Client: The target is a DUF7716 domain-containing protein from Burkholderiales, with this sequence: MKLFEVIAKLETLDDEWCIVAKRPWSADAEAELVELTEDYRIPSAALSAGYEYFLEVSVALDAVLDGLGARLTSEQRVEAVIFYAENDAYPEWLYALRQEAAE

The starting minibinder is: QELLIIIRKGPSGARKRVVKETLDKIREAKRKHRLQGPLNKAEVIAEIVELLKAGKSFRVILRKDGEVIVEVIN

Predicted starting complex, target first:
């Protein structure tokens, strides 16, 4: 599955799932959905296949897209989620947008 | 400079939840202070899990340069 496809349908996914993706992380990166172990790790099978922890579905929905999902273009949505996964922070334009929405 | 200090103690059976809550607080503090740069999640998670398994109290510190440090509290 492509990473952009997973990001496009986040609202339909189980919020207990974690997205794992192969580097480099781009819209076309290979991605899968897994459950994290009790020690908050991706399954060893995913690691062996070359996947890394990308971002949990719940984090993408609640921390990145919350309140803004319908306002973002498909490309903005993909950019914001990938940037957050790489940086644990929003891109600068998203900080501005979220500040405005919170008023 | 230290931007956030989180103090944790918890039973080993709650490890996933404690890790998630701790990471969520670090993420929120990074957003508040507009810090960028990768969080070294794997190392931070491993340290927290080991301390929870050992039943130890610990603090998690977010520094102004974005570095996350895990320290044991006695």
């Amino acid at each position: 599955m492509k990473l952009f496809e997973v990001i496009a349908k986040l609202e339909t996914l189980d919020d207990e799932w974690c997205i794992v993706a192969k580097r480099p992380w781009s819209a076309d990166a290979e991605a899968e959905l897994v459950e994290l172990t009790e020690d908050y790790r991706i399954p060893s099978a995913a690691l062996s296949a070359g996947y890394e922890y990308f971002l949990e579905v719940s984090v993408a929905l609640d921390a990145v897209l919350d309140g803004l999902g319908a306002r973002l273009t498909s490309e903005q949505r993909v950019e914001a989620v990938i940037f957050y996964a790489e940086n644990d922070a929003y891109p600068e334009w998203l900080y501005a947008l979220r500040q405005e929405a919170a008023e | 400079q230290e931007l956030l200090i989180i103090i944790r103690k918890g039973p080993s059976g709650a490890r996933k939840r404690v890790v998630k809550e701790t990471l969520d607080k670090i993420r929120e503090a990074k957003r508040k202070h507009r810090l960028q740069g990768p969080l070294n999640k794997a190392e931070v998670i491993a340290e927290i899990v080991e301390l929870l398994k050992a039943g130890k109290s610990f603090r998690v510190i977010l520094r102004k340069d974005g570095e996350v440090i895990v320290e044991v509290i006695n």

Consultant: All the structures and binding changes discussed here are a computational model's predictions, not experimental observations.

Client: What does L39→F do, in a loop of the binder?

Consultant: Predicted binding is improved. Leucine rests against the target's D88, and phenylalanine keeps that contact while adding a hydrogen bond to D88 through its backbone. Elsewhere, binder R15 gains a backbone hydrogen bond to target E38, binder R27 forms a salt bridge with target E56, and binder P38 meets target N87, although binder K41 loses its bond to the backbone of target A85. The larger ring may adjust how the whole binder sits. This mutant becomes the template, the design that further mutations build on.

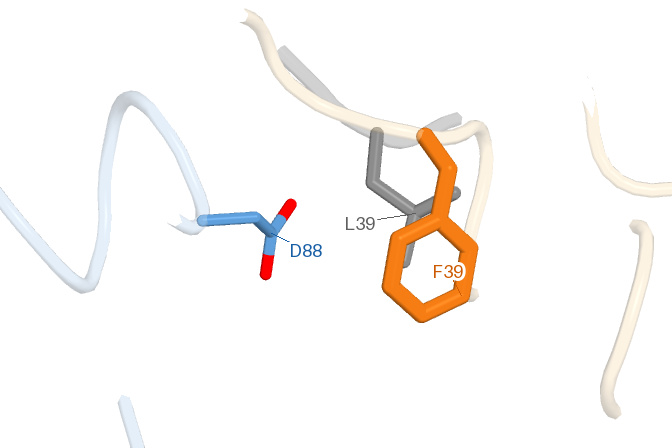
L39→F beside target D88, with the old side chain in gray, the new one in orange and target residues in blue. Only one of the repeated predictions is pictured each time, with dashes for its possible hydrogen bonds; the text goes by what most predictions agree on, which may be fewer bonds.

Client: And V49→Y, in the binder's second helix?

Consultant: It is computed to be strongly unfavorable. Valine lies against the target's D39, whereas with tyrosine the model cannot place the binder reliably. A plausible reading is that this spot has room for a compact side chain but not a large ring. The template keeps V49.

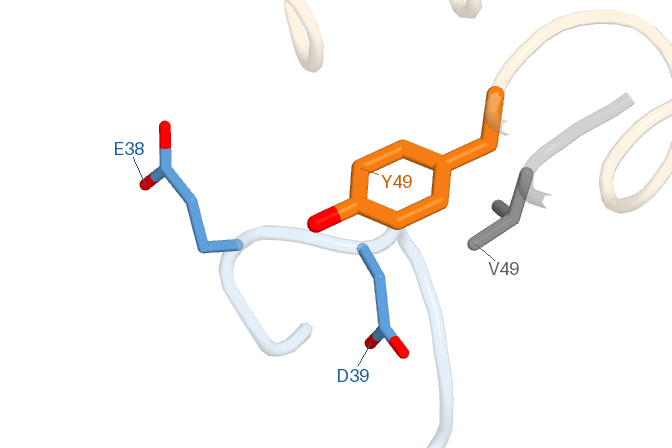
V49→Y with target residues E38 and D39.

Client: How does K16→R/D24→E/R34→I/K53→S fare?

Consultant: This mutant is far less likely to bind, by the model, and is set aside. In the template, binder K16 lies along target L36, E38 and Y40, hydrogen bonding to that loop's backbone. Binder D24 grazes target V59, binder R34 leans on target Y95, and binder K53 pairs with target D39. No dependable complex emerges for the mutant. Serine cannot keep the salt bridge, which may matter, but no mutation can be singled out.

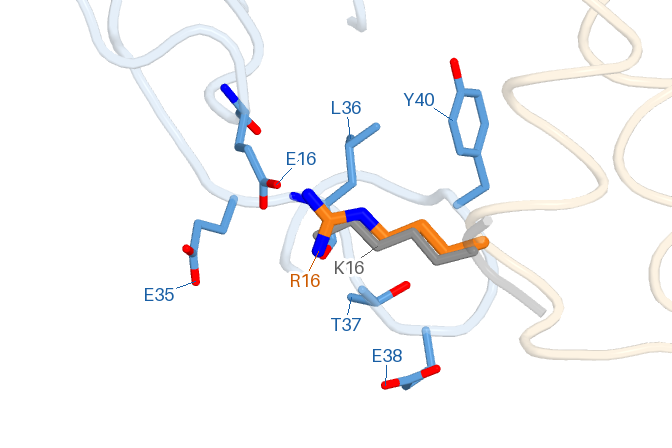
K16→R with target residues including L36, T37, E38 and Y40.

Client: What about A14→V/K30→A?

Consultant: It is predicted to bind more weakly, so the template stands. Binder A14 only brushes target E38, while K30, on the binder's first helix, touches target D88. Neither replacement holds a steady contact. The binder's Q36 and G37 gain hydrogen bonds to the target backbone at N87 and D88, but binder R15 and K16 lose hydrogen bonds to target E38, and R15 loses its salt bridge to target D39. The losses at one end of the interface seem to outweigh the gains at the other.

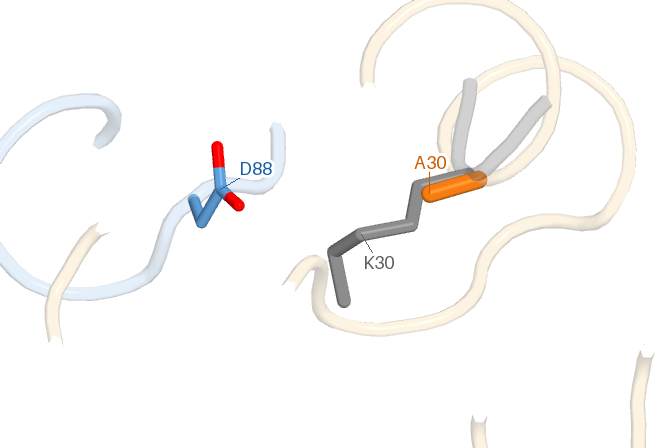
K30→A beside target D88.

Client: Suppose the first helix carries L23→G/K30→I.

Consultant: Predicted binding is greatly reduced, and the binder finds no convincing placement. Glycine removes the side chain that binder L23 sets against target Y40, and it also tends to destabilize helices. Isoleucine removes a positive charge beside target D88. Either could contribute, and neither is kept.

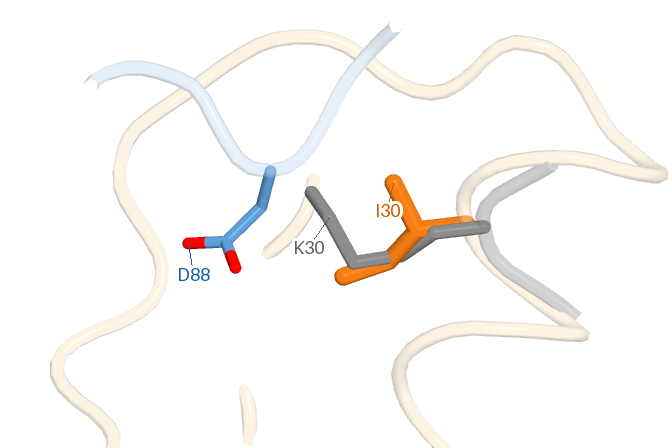
K30→I overlaid on the template's pose, with target D88.

Client: What happens with K30→R/R31→E, on the same helix?

Consultant: The pair is favored by the calculation. Where lysine simply touches target D88, binder R30 hydrogen bonds to that residue's backbone. Binder E31 keeps the old arginine's contact with target Y90 and adds a hydrogen bond to it. The chemistry fits, since arginine is a good donor to backbone carbonyls and glutamate a good acceptor for a tyrosine hydroxyl. This mutant cannot divide the credit between them, and both enter the template.

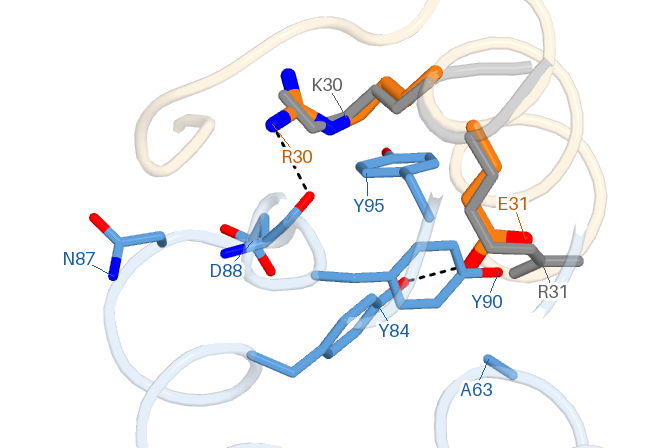
K30→R/R31→E with target residues including Y84, N87, D88 and Y90.

Client: And A14→D/L23→F/L35→Y/K53→Y?

Consultant: That set is computed to be unfavorable and is dropped. Binder D14 has no stable partner, F23 meets target Y40 as leucine does, and binder Y35 remains at the fringe of the interface. Binder Y53 touches and hydrogen bonds to target D39, but gives up lysine's salt bridge. Binder K20 gains a salt bridge to target E56, while binder R15 loses its backbone bond to target E38. A poorer hold on that acidic loop is one possible cause.

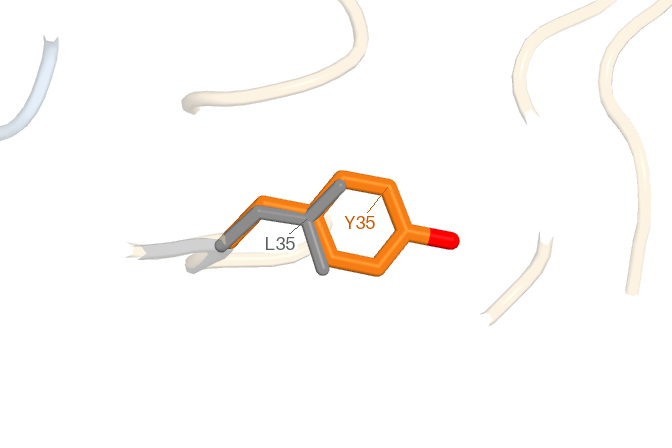
L35→Y, with no target residue near enough to be drawn.

Client: What does the model make of G10→D/V19→I/Q36→I/A42→E?

Consultant: It is predicted to bind more tightly. Binder I19 keeps valine's contact with target Y40 and offers a little more hydrocarbon. Binder Q36 only skims target N87, A89 and E92, whereas I36 settles against A89, a suitable nonpolar partner. Binder R30 also gains a hydrogen bond to the backbone of target N87. Binder positions 10 and 42 make no lasting target contact before or after. Better hydrophobic packing is a reasonable explanation, though no mutation is isolated. All four join the template.

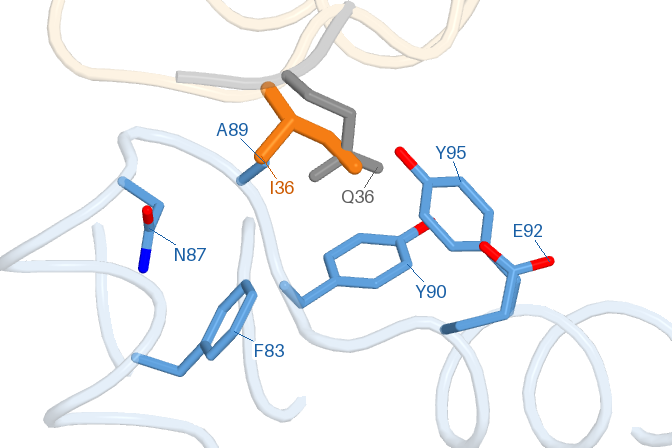
Q36→I with target residues including N87, A89, Y90 and E92.

Client: What is the effect of E43→K, in the second helix?

Consultant: Predicted binding is reduced. Neither side chain engages the target consistently, so the contacts do not explain the result. The binder keeps E43.

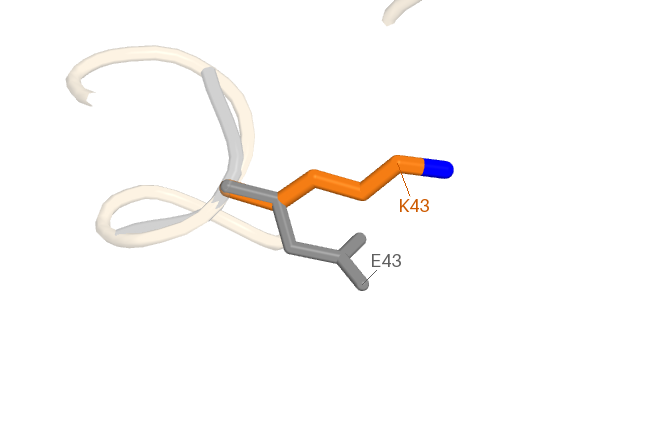
E43→K, with no target residue within drawing range.

Client: How about E31→I alone?

Consultant: The calculation disfavors it. In the current template, binder E31 touches and hydrogen bonds to target Y90, and also forms a salt bridge with target R98. Isoleucine preserves only the packing against Y90. The neighboring binder R30 also loses its bonds to the backbone of target N87 and D88. This suggests that covering the ring is not enough and that the polar interactions matter, so E31 stays.

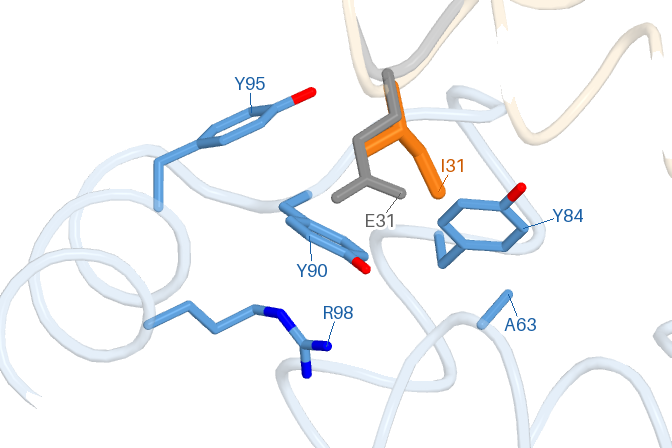
E31→I with target A63, Y84, Y90, Y95 and R98.

Client: And I36→Y, in the binder's loop?

Consultant: By the model, that mutant is much less likely to bind. Isoleucine fits against the target's small A89, while tyrosine leaves no trustworthy bound arrangement. Both glutamine and isoleucine are accommodated here, so the long, rigid ring may be the difficulty. The template retains I36.

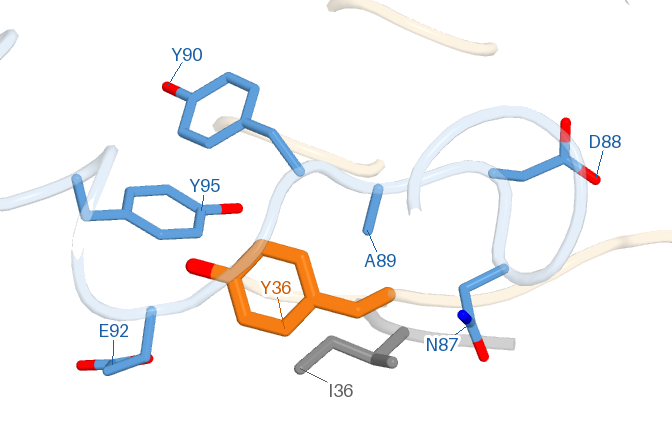
I36→Y overlaid on the template's pose, with target residues including N87, A89, E92 and Y95.

Client: What comes of R15→M/I19→T/K20→E/R27→F?

Consultant: It is strongly disfavored by the calculation, which yields no reliable complex, and the template is unchanged. Binder R15 and R27 normally form salt bridges with target D39 and E56. Binder I19 and K20 lie against target Y40, with K20 also bonding to target S58. The mutant removes three positive charges facing an acidic surface, adds a negative one, and makes position 19 more polar. A charge mismatch is a likely contributor, though the effects cannot be separated.

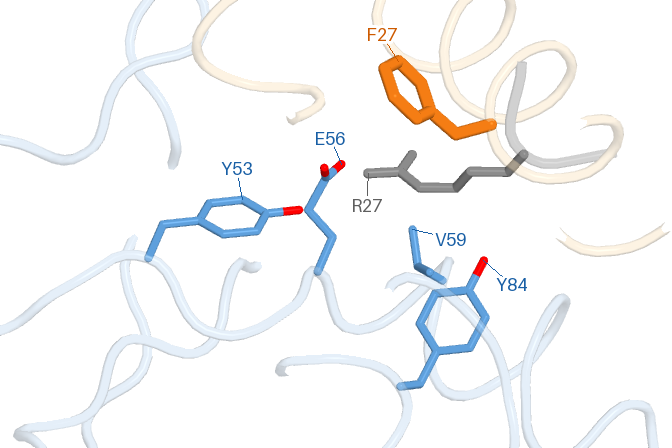
R27→F overlaid on the template's pose, with target Y53, E56, V59 and Y84.

Client: What about I19→M/R34→K/L35→K/G37→I?

Consultant: Predicted binding is sharply reduced, with the binder's position left uncertain. In the template, binder I19 touches target Y40, binder R34 pairs with target E92 and rests on Y95, and binder L35 is peripheral. Binder G37 makes a backbone-to-backbone hydrogen bond with target N87. Glycine may permit a loop shape that branched isoleucine resists, and lysine lacks arginine's flat end for lying on a ring. Both ideas are inferences, and none of these mutations is retained.

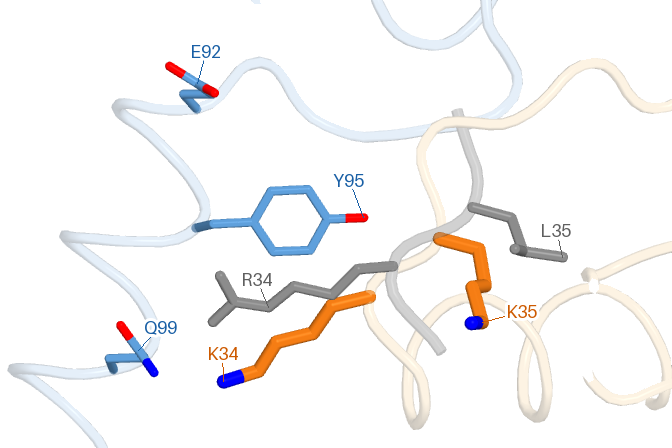
R34→K/L35→K with target E92, Y95 and Q99.

Client: What if E31→R restores the starting residue there?

Consultant: The mutant is predicted to bind more weakly. Arginine still touches target Y90, but loses the hydrogen bond to it and cannot form a salt bridge with the positive target R98. Binder R30 also loses its bond to the backbone of target N87. Because only position 31 changes, this supports a contribution from glutamate itself in this template, and it is kept.

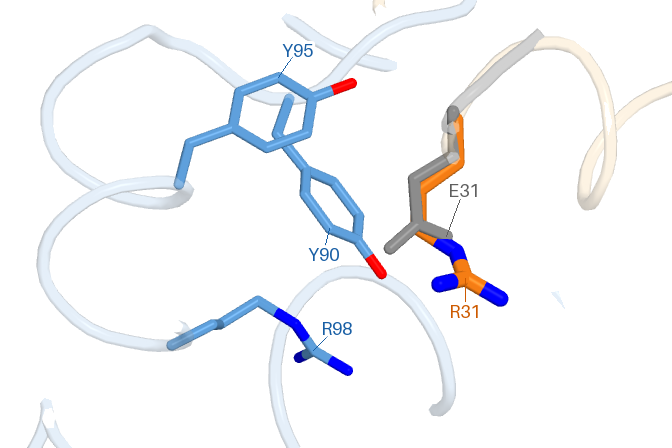
E31→R with target Y90, Y95 and R98.

Client: How does K16→I/K20→H/R30→S/P38→H compare with the template?

Consultant: It is computed to be highly unfavorable, with no well-defined binding mode, and is discarded. Binder P38 makes only glancing contact, but the binder's K16, K20 and R30 reach hydrogen-bond partners on the target: the L36 backbone, S58, and the N87 and D88 backbone, respectively. Isoleucine has no side-chain donor, and histidine and serine may be too short to substitute. Their individual costs are unknown.

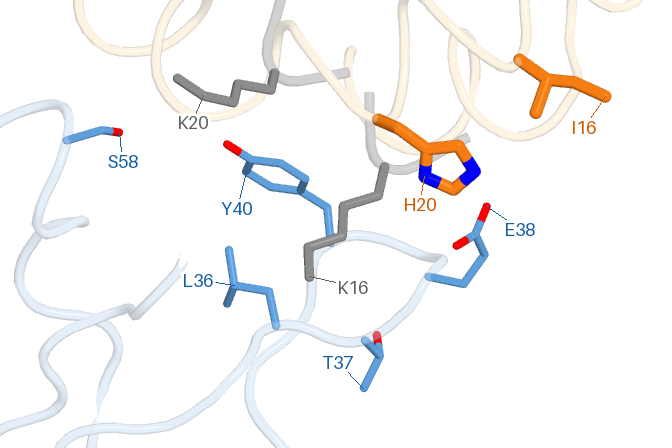
K16→I/K20→H overlaid on the template's pose, with target L36, T37, E38, Y40 and S58.

Client: And R15→L/R30→V/E31→D/K41→D?

Consultant: Binding becomes far less likely, by the model, and no credible complex is available to inspect. Leucine cannot reproduce binder R15's salt bridge with target D39, nor valine binder R30's bonds to the target backbone. Binder K41 lies against target Y53 and pairs with target D88, so aspartate there could be repelled. The shorter binder D31 might also miss target Y90 and R98. Any of these could contribute, and the template stays as it is.

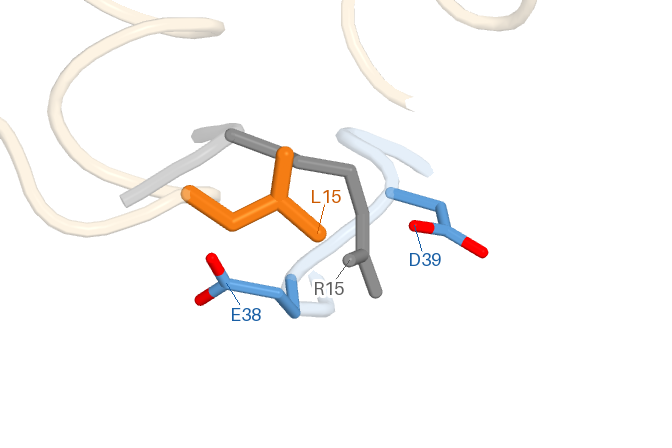
R15→L overlaid on the template's pose, with target E38 and D39.

Client: What does G37→K/F39→Y do in the binder's loop?

Consultant: This mutant is predicted to bind much more weakly. The backbone hydrogen bonds from binder G37 to target N87 and from binder F39 to target D88 disappear, leaving only faint contact. Binder R30 loses its bonds to the same target residues, and binder R27 loses its salt bridge with target E56. New contacts, from R27 to target A63 and from binder E31 to target Y84, do not appear to compensate. The loop probably sits differently, through either mutation or both, and neither is adopted.

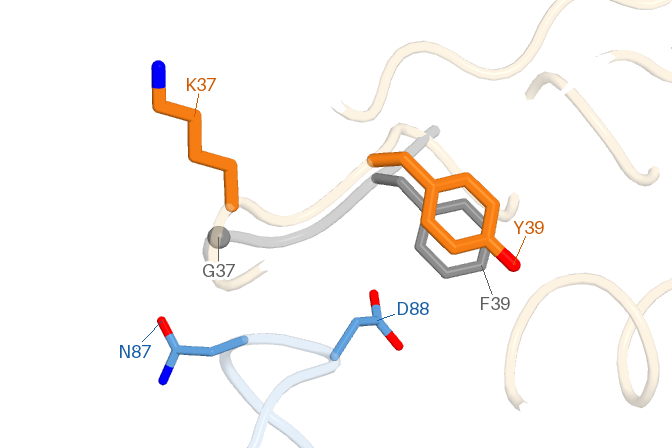
G37→K/F39→Y with target N87 and D88.

Client: What about R27→K/E31→D, in the first helix?

Consultant: The calculation disfavors it heavily and cannot settle on a bound structure. Binder R27 pairs with target E56 and touches V59, while binder E31 reaches target Y90 and R98. Both replacements preserve charge but shorten the side chain, so reach or hydrogen-bond geometry seems to matter at one or both positions. The template keeps R27 and E31.

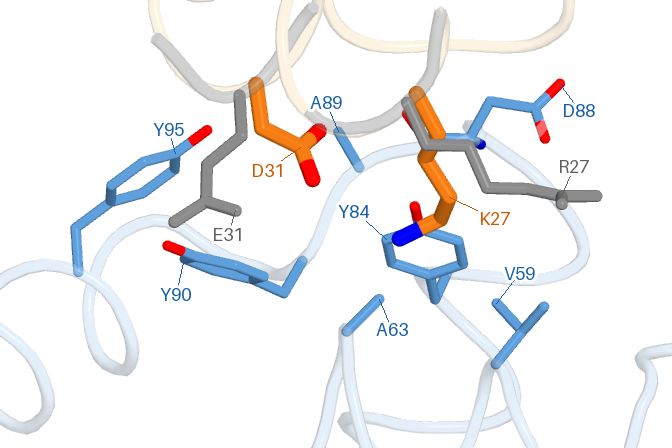
R27→K/E31→D overlaid on the template's pose, with target residues including V59, Y84, D88 and Y90.

Client: And E31→V?

Consultant: Predicted binding is reduced, so valine is not taken up. It touches target Y90 but offers neither glutamate's hydrogen bond nor its salt bridge to target R98, and binder R30 again loses its bond to the backbone of target N87. Valine, isoleucine and arginine all keep the Y90 contact and all fall short, which points to the carboxylate as the useful feature.

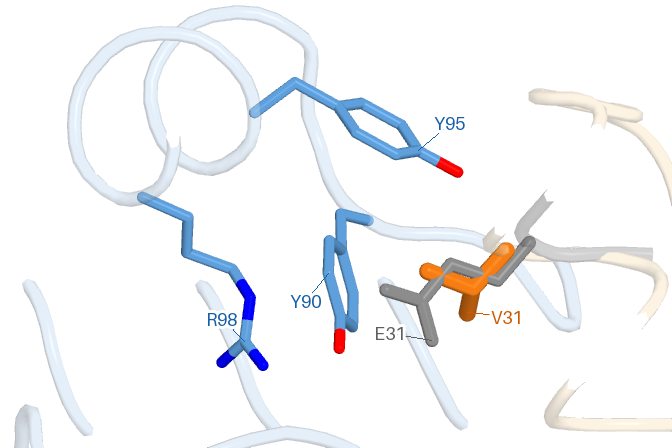
E31→V with target Y90, Y95 and R98.

Client: Which design comes out best overall?

Consultant: The template carrying G10→D/V19→I/K30→R/R31→E/Q36→I/L39→F/A42→E. It is predicted to bind far more tightly than the starting design, and the model is confident about its interface. Its sequence is: QELLIIIRKDPSGARKRVIKETLDKIREAREKHRLIGPFNKEEVIAEIVELLKAGKSFRVILRKDGEVIVEVIN

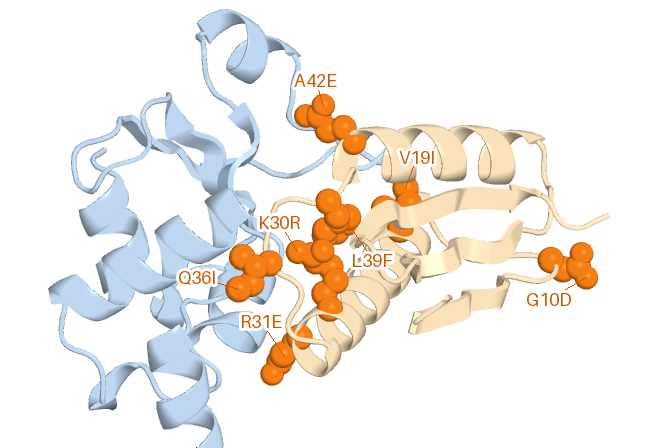
The whole final complex, with the target in pale blue, the binder in pale orange and side chains that differ from the start as orange spheres.

Client: So what does this target want from a binder?

Consultant: The predictions favor long, positive side chains facing its acidic residues: binder R15 and K53 at target D39, and binder R27, R34 and K41 at target E56, E92 and D88, respectively. Binder K16 and R30 supply hydrogen bonds to the target's loop backbones. Around target Y40, the favored design gathers the binder's aliphatic I19, L23 and I45, along with K16 and K20. Many of these positions change only in groups, and I45 never does, so their individual weights are uncertain.

Single mutations give firmer guidance. On the binder, the predictions favor glutamate at 31, facing target Y90 and R98, phenylalanine over leucine at 39, and isoleucine at 36 and valine at 49 over tyrosine. Glycine at 37 also looks worth keeping for its backbone bond to target N87. The predictions argue against stripping or reversing the positive charges at the interface, disturbing the loop that meets target N87 and D88, and assuming that a shorter side chain of the same charge will do the same job.